# Reading a Helical Binding Site One Mutation at a Time

A helical protein surface poses a mixed chemical problem. Apolar side chains and a tryptophan offer places to bury greasy groups, but acidic and basic residues lie among them, and a nearby loop exposes backbone that can hydrogen bond. A binder must satisfy all three without burying a charge badly or setting like charges together.

The target here is a mitochondrial import inner membrane translocase subunit from Eurotiomycetidae, and the sequence shown may be only one domain of it. The binder is a minibinder of 93 residues. Structures and changes in binding alike were computed, never measured.

Target sequence: MDQSLDVSKLSDADKKELSQHLQNESQKAAIQQNVHHLADTCWKKCITSKITSGRLDKNEEACASNCVDRWMDTNLAVLKHLETLQRQ

Starting binder sequence: MSYKDLFVEIIIIFIMLEPFIKGDLEGIEDPKEYADKVEILHKSFKKRYKEFKKKNPDEDLDEEESIAESMIDILIDYGDDLLKKILDSVKNN

In the starting model, the binder's helix 1 ran along the target's helices. F7, V8, I11, I12, F14 and I15 faced mostly apolar residues, including the target's V35, L38 and V68, while K4 sat near M72 and E18 near H36 and D40. The loop at G27 to E29 met the target's I51 and T52, helix 2 reached the target's loop through Y34 and K37, and helix 3 lay against the target's I31, V35, L79, K80 and E83. Each step below changed the running best, which at first was this starting design.

## Step 1: E18->D

Given E18->D, the model expected binding that was diminished, so the running best stayed as it was. E18, on helix 1, had hydrogen bonded to the target's H36 and lain against A39 and D40. D18 still met A39 and D40, and added W43, but the bond to H36 was gone. Aspartate is the shorter acid, and it may have lost that partner while keeping its unfavorable closeness to D40, another acid.

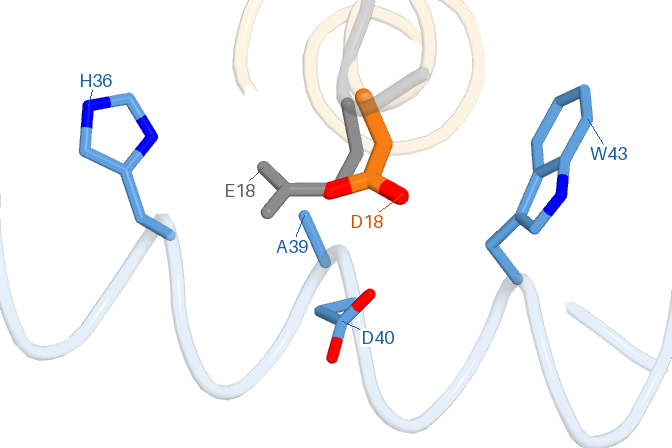
E18->D, with the old side chain in gray, the new one in orange, and the target's H36, A39, D40 and W43 in blue. Here and below, any dashes link polar atoms that lie close in one sampled model; the text goes by what most predictions agree on, which may be fewer bonds.

## Step 2: L75->V

Introduced into the binder, L75->V gave a predicted affinity that was conserved, and the mutation was not carried forward. L75, on helix 3, had packed against the target's V35; the smaller V75 made only light contact there. Elsewhere, E18 lost its hydrogen bond to H36 and G27 its backbone bond to I51. Valine is still apolar, which may be why so little changed in the prediction.

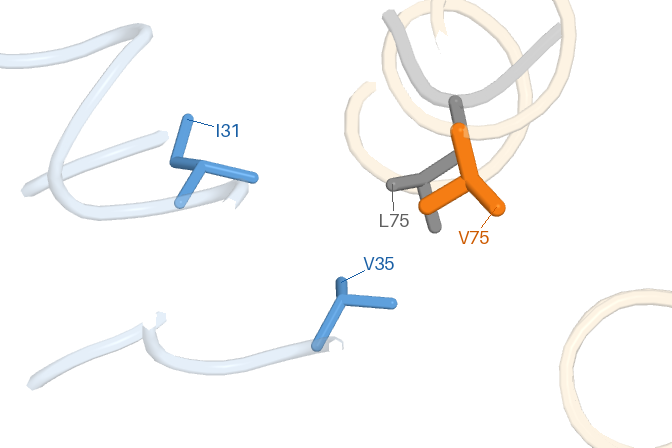
L75->V beside the target's I31 and V35.

## Step 3: F14->Y and L75->N

Were the binder to take on F14->Y and L75->N together, the predicted result would be a severe loss of binding. The running best was kept. Both original residues, F14 on helix 1 and L75 on helix 3, had packed against the target's V35. Neither replacement could be placed reliably in the model, so there were no new contacts to compare. Both mutations add polarity beside an apolar valine, with asparagine the more polar of the two, but the pair does not show which one did the harm.

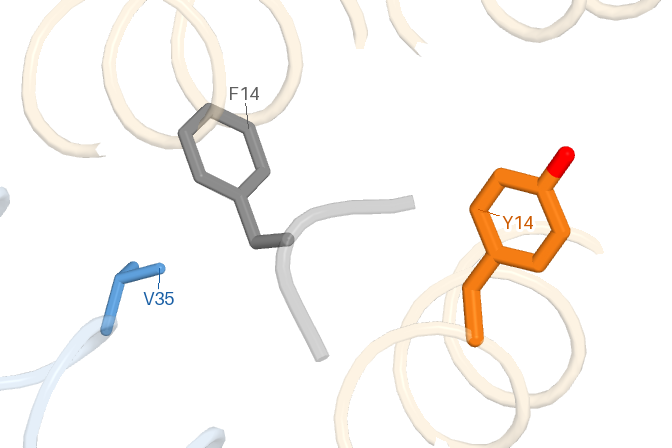
F14->Y beside the target's V35, with the variant laid onto the earlier design's pose.

## Step 4: E29->A

The E29->A variant, set against the running best, was predicted to be a far stronger binder of the target, and it became the new running best. E29, in the loop after helix 1, had packed on the target's T52 and shared a backbone-to-backbone hydrogen bond with I51. A29 kept both contacts and added K50. The bond to I51 never depended on the carboxylate, so losing the side chain's charge cost nothing there. The contacts do not account for so large a predicted gain.

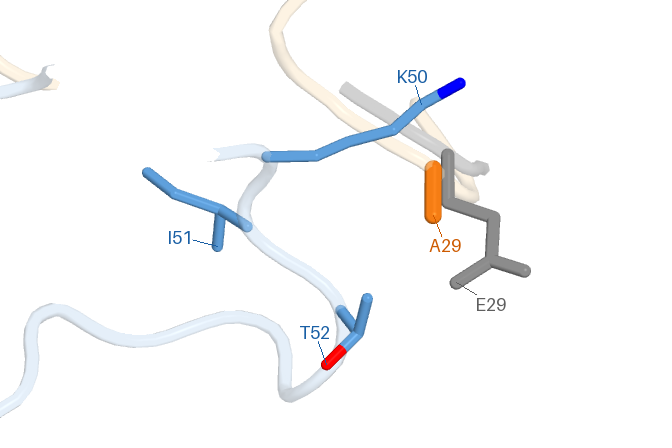
E29->A beside the target's K50, I51 and T52.

## Step 5: G27->A

If we introduced G27->A, what we would see is steady binding, by the model's estimate; the running best did not change. G27 sits in the same loop, where its backbone hydrogen bonded to the backbone of the target's I51. A27 kept that bond. The added methyl group made no notable contact of its own, which fits a mutation that neither helped nor hurt.

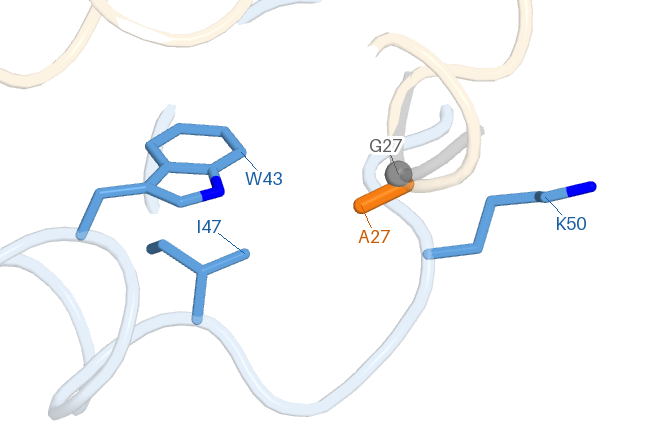
G27->A beside the target's W43, I47 and K50.

## Step 6: K4->E and I28->V

With K4->E and I28->V in place, binding to the target was predicted to be weaker than for the running best, which was retained. K4, on helix 1, had packed on the target's M72. E4 did too, but it brought a negative charge close to D69. In the loop, I28 had packed on W43, whereas V28 only grazed W43, K50 and I51. Repulsion between E4 and D69 is a likely contributor, though the smaller V28 may share the blame.

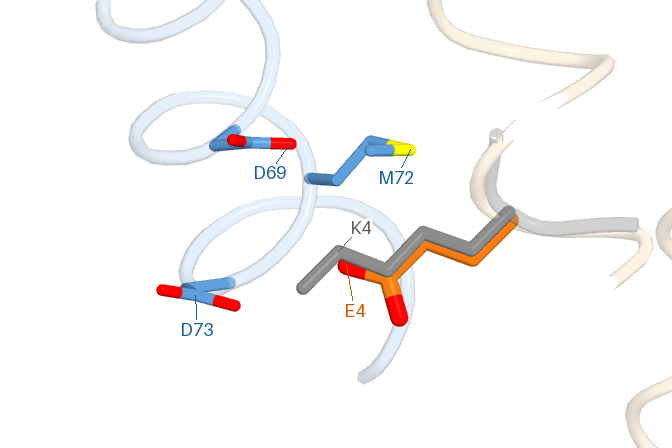
K4->E beside the target's D69, M72 and D73.

## Step 7: I11->V and I12->L

Given I11->V and I12->L, the model expected diminished binding, and neither mutation was kept. Both positions lie on helix 1. V11 held the same partners as I11, the target's V35, L38 and V68. L12 still packed on A64 but no longer on S65. All four side chains are apolar, so this was a change of shape rather than of chemistry. The small shift in contacts does not clearly explain the loss, and the pair leaves its source open.

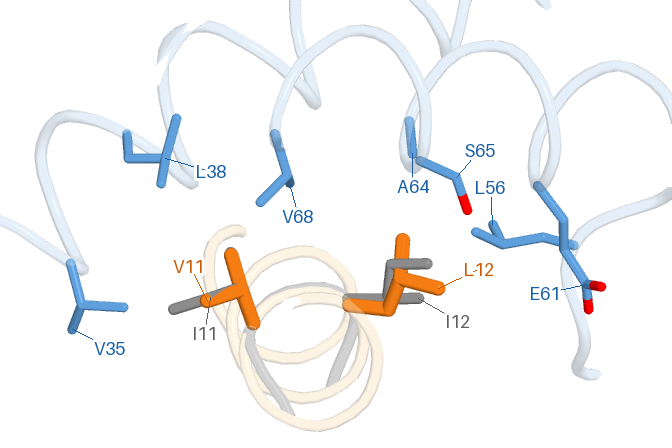
I11->V and I12->L beside the target's V35, L38, L56, E61, A64, S65 and V68.

## Step 8: K4->R and L41->R

Introduced into the binder, K4->R and L41->R gave a predicted affinity that was improved, and the double mutant became the new running best. K4 had packed on the target's M72. R4 did so as well, while forming salt bridges with D69 and D73 and a hydrogen bond to the backbone of D69. On helix 2, L41 had made no steady contact; R41 formed a salt bridge with E61. Placing positive charge near these acids plausibly helped, but the two mutations were not separated.

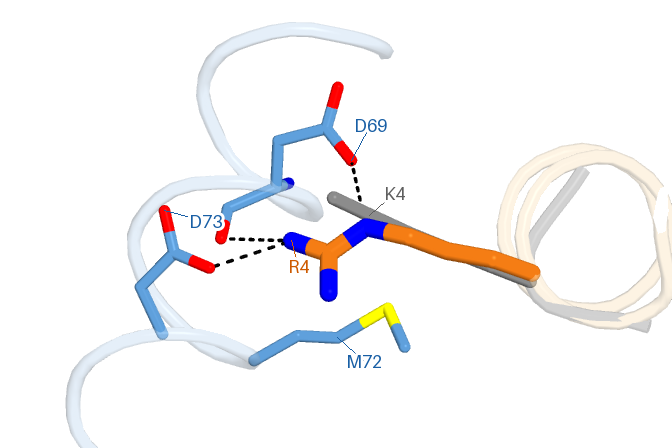
K4->R beside the target's D69, M72 and D73.

## Step 9: E18->V and G27->A

Were the binder to take on E18->V and G27->A, the predicted result would be no change in binding, and the running best stood. V18 gave up the hydrogen bond to the target's H36 but packed on A39, D40 and W43. A27 again kept its backbone bond to I51. Valine also removed the like charge beside D40, which may have offset the lost bond. That would fit with E18->D, which lost the bond but kept the charge.

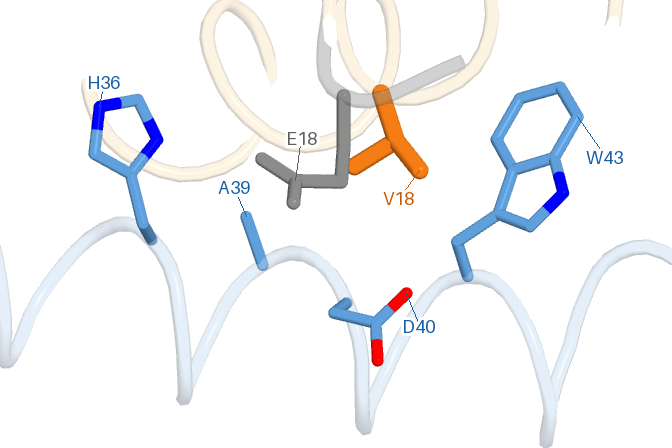
E18->V beside the target's H36, A39, D40 and W43.

## Step 10: V8->R

The V8->R variant, set against the running best, was predicted to be an equivalent binder of the target, so it was not adopted. V8, on helix 1, had packed on the target's S65 and V68. R8 kept both and formed a salt bridge with D69. Meanwhile R4 lost its hydrogen bond to the backbone of D69, and F7 no longer packed on V68. The new charge pairing may simply have been balanced by these losses.

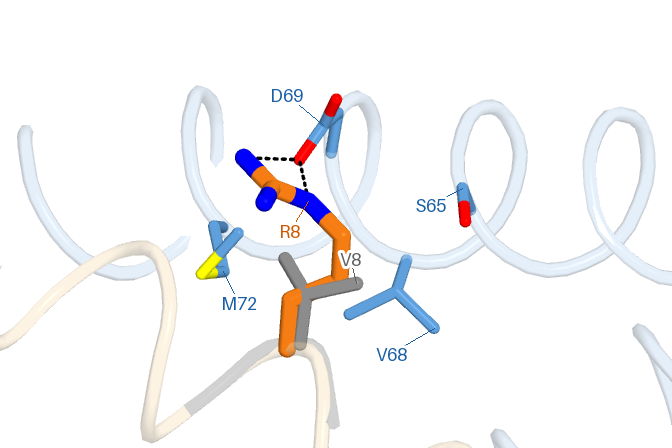
V8->R beside the target's S65, V68, D69 and M72.

## Step 11: E63->Q

If we introduced E63->Q, what we would see is steady binding, again as a prediction, with no change to the running best. E63, on helix 3, had packed on the target's K80 and paired with it in a salt bridge. Q63 carries no charge, so the salt bridge vanished, and only slight contact with K80 remained. The inference is that this ion pair contributed little to the predicted binding.

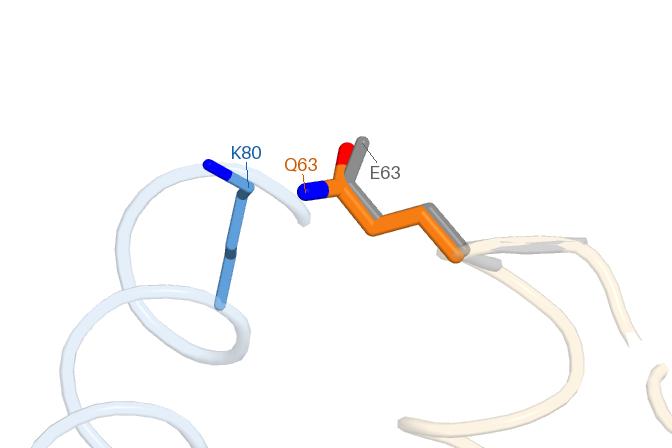
E63->Q beside the target's K80.

## Step 12: F14->Y and I74->T

With F14->Y and I74->T in place, predicted binding was about the same as for the running best, which was kept. Y14 still packed on the target's V35, and on helix 3, T74 still packed on K28, as I74 had. Each new side chain adds a hydroxyl but retained its predecessor's main contact, which may explain the even result. E18 lost its hydrogen bond to H36 in this model, without visible cost.

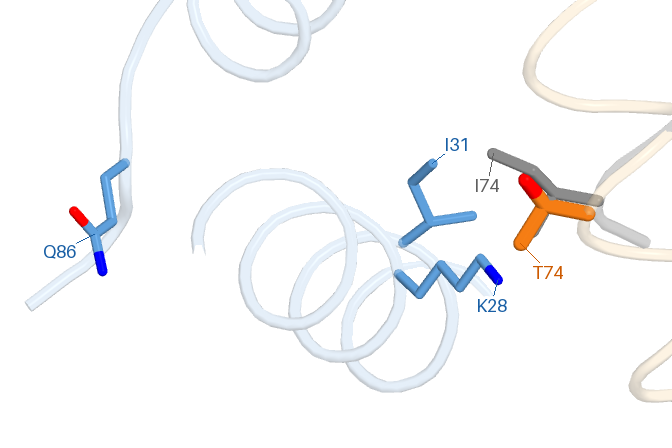
I74->T beside the target's K28, I31 and Q86.

## Step 13: G27->K and S70->K

Given G27->K and S70->K, the model expected unaltered binding, and the running best carried on. K27 kept the backbone bond to the target's I51, packed on W43, I47 and T48, and hydrogen bonded to the backbone of T48. On helix 3, S70 had only brushed E83 and R87, and K70 did little more with E83 and Q86. The extra contacts at position 27 brought no predicted gain, and the contacts do not say why.

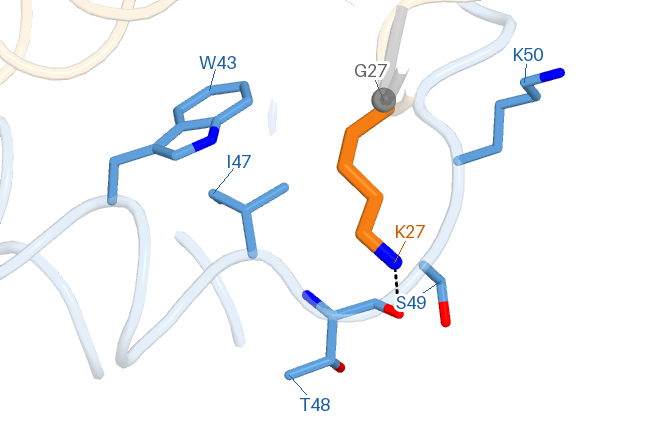
G27->K beside the target's W43, I47, T48, S49 and K50.

## Step 14: I11->V and F14->Y

Introduced into the binder, I11->V and F14->Y gave a predicted affinity that was conserved, and neither was carried forward. V11 kept the target's L38 and V68 but lost V35, while Y14 held on to V35. Elsewhere, I15 gained A64, and E18 exchanged its hydrogen bond with H36 for packing on W43. The apolar character of position 11 survived, which probably limited any effect.

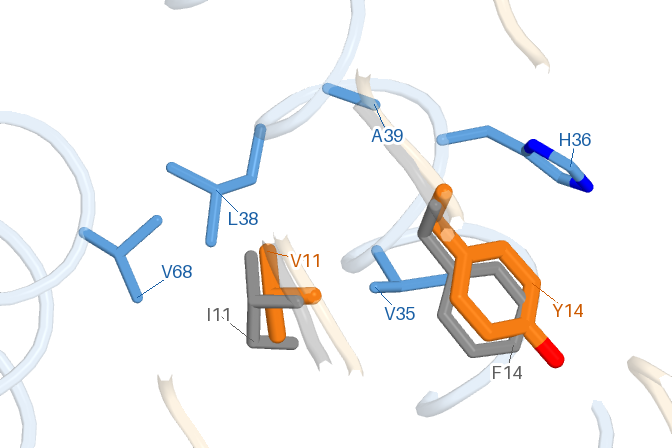
I11->V and F14->Y beside the target's V35, H36, L38, A39 and V68.

## Step 15: F14->M and I67->L

Were the binder to take on F14->M and I67->L, the predicted result would be no change in binding, and the running best was unchanged. M14 packed on the target's V35 just as F14 had. On helix 3, I67 had packed on L79, K80 and E83, while L67 kept only faint contact with L79. Both replacements are apolar, which may have helped the binder tolerate them, although the contacts lost at position 67 might have suggested some cost.

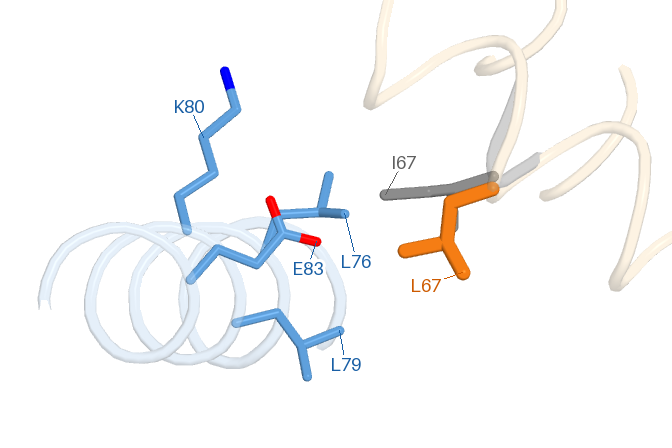
I67->L beside the target's L76, L79, K80 and E83.

## Step 16: G27->L and I74->T

The G27->L and I74->T variant, set against the running best, was predicted to be an equivalent binder, and the running best remained in place. L27 kept the backbone bond to the target's I51 and packed on I47, T48 and K50. T74 packed on K28 and also on I31. As with K27, a larger side chain found more to touch without a predicted benefit, and the contacts offer no clear reason.

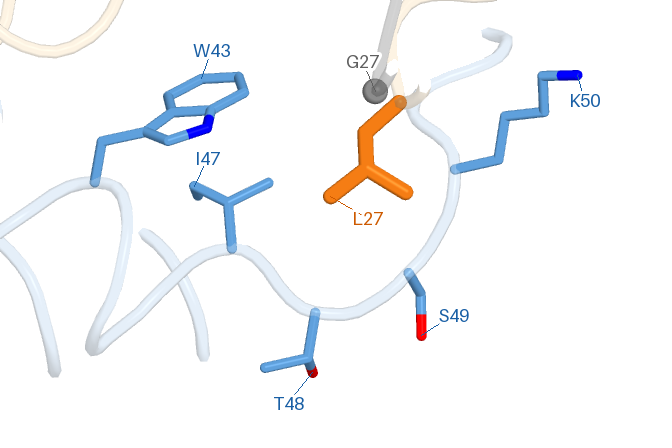
G27->L beside the target's W43, I47, T48, S49 and K50.

## Step 17: I67->Y

If we introduced I67->Y, what we would see is steady binding, as far as the model could tell, and the mutation was not adopted. Y67 gave up I67's packing on the target's L79, K80 and E83 for a passing contact with W71. M71 also let go of L79, while I74 gained I31. Since so much contact was lost at no predicted cost, this edge of the interface seems to have carried little weight.

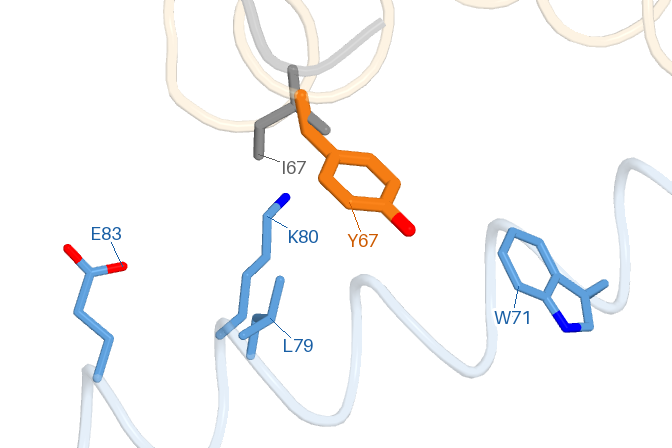
I67->Y beside the target's W71, L79, K80 and E83.

## Step 18: M16->Q and I28->Y

With M16->Q and I28->Y in place, binding to the target was predicted to be weaker than for the running best, which was retained. Q16, on helix 1, still packed on the target's L56 and added a hydrogen bond to the backbone of G54. Y28 left W43 to pack on K50 and hydrogen bond to the backbone of I51, while G27's own backbone bond to I51 disappeared. Both mutations add polarity, but new polar contacts did not make up the difference. Which one mattered more is unresolved.

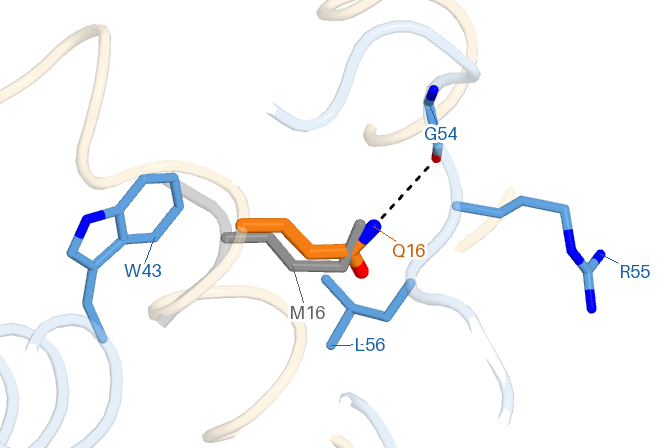
M16->Q beside the target's W43, G54, R55 and L56.

## The best design

The overall best was the design from Step 8, which combines E29->A, K4->R and L41->R. It was predicted to bind far better than the starting design.

Final binder sequence: MSYRDLFVEIIIIFIMLEPFIKGDLEGIADPKEYADKVEIRHKSFKKRYKEFKKKNPDEDLDEEESIAESMIDILIDYGDDLLKKILDSVKNN

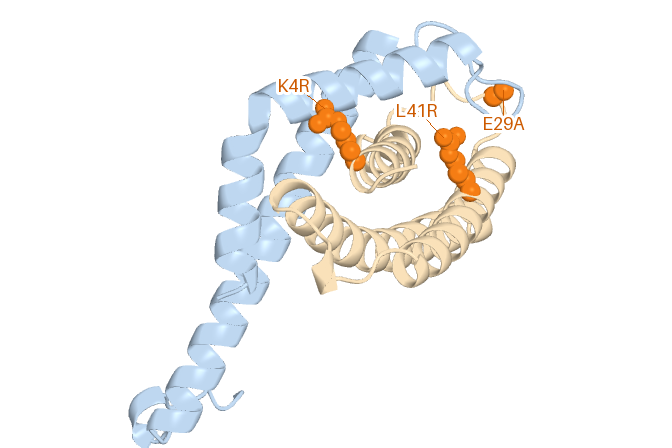
The whole final complex, with the target in pale blue, the binder in pale orange, and the side chains that differ from the start as orange spheres.

## What this target wants from a binder

The predictions favor an apolar face on helix 1, set against the target's V35, L38, A64 and V68. Position 14 accepted tyrosine or methionine in later pairs, so it needs bulk that can rest on V35 more than it needs phenylalanine itself. Position 11 tolerated valine in one pair, which casts some suspicion on I12->L for the loss in the other. On helix 3, position 75 accepted valine; asparagine there is best avoided, though it was tried only alongside F14->Y.

Charge should answer charge. Near the target's D69 and D73, position 4 appears to favor a basic residue and disfavor an acidic one, and arginine at position 41 can pair with E61. These lessons come from paired mutations. More charge is not always better: V8->R added a salt bridge without predicted gain, and E63->Q removed one without predicted loss. At position 18, near D40, aspartate is best avoided, while glutamate or valine served equally well.

In the loop, alanine at position 29 has the clearest support, since it was tested alone. Position 27 tolerated alanine, lysine and leucine, all of which kept the backbone bond to I51. Isoleucine at position 28 is the cautious choice, because both pairs that replaced it were predicted to weaken binding. Positions 63, 67 and 74 look permissive. I15, P19, Y34, K37 and Y78 also touch the target, but they were never varied, so their importance remains an open question.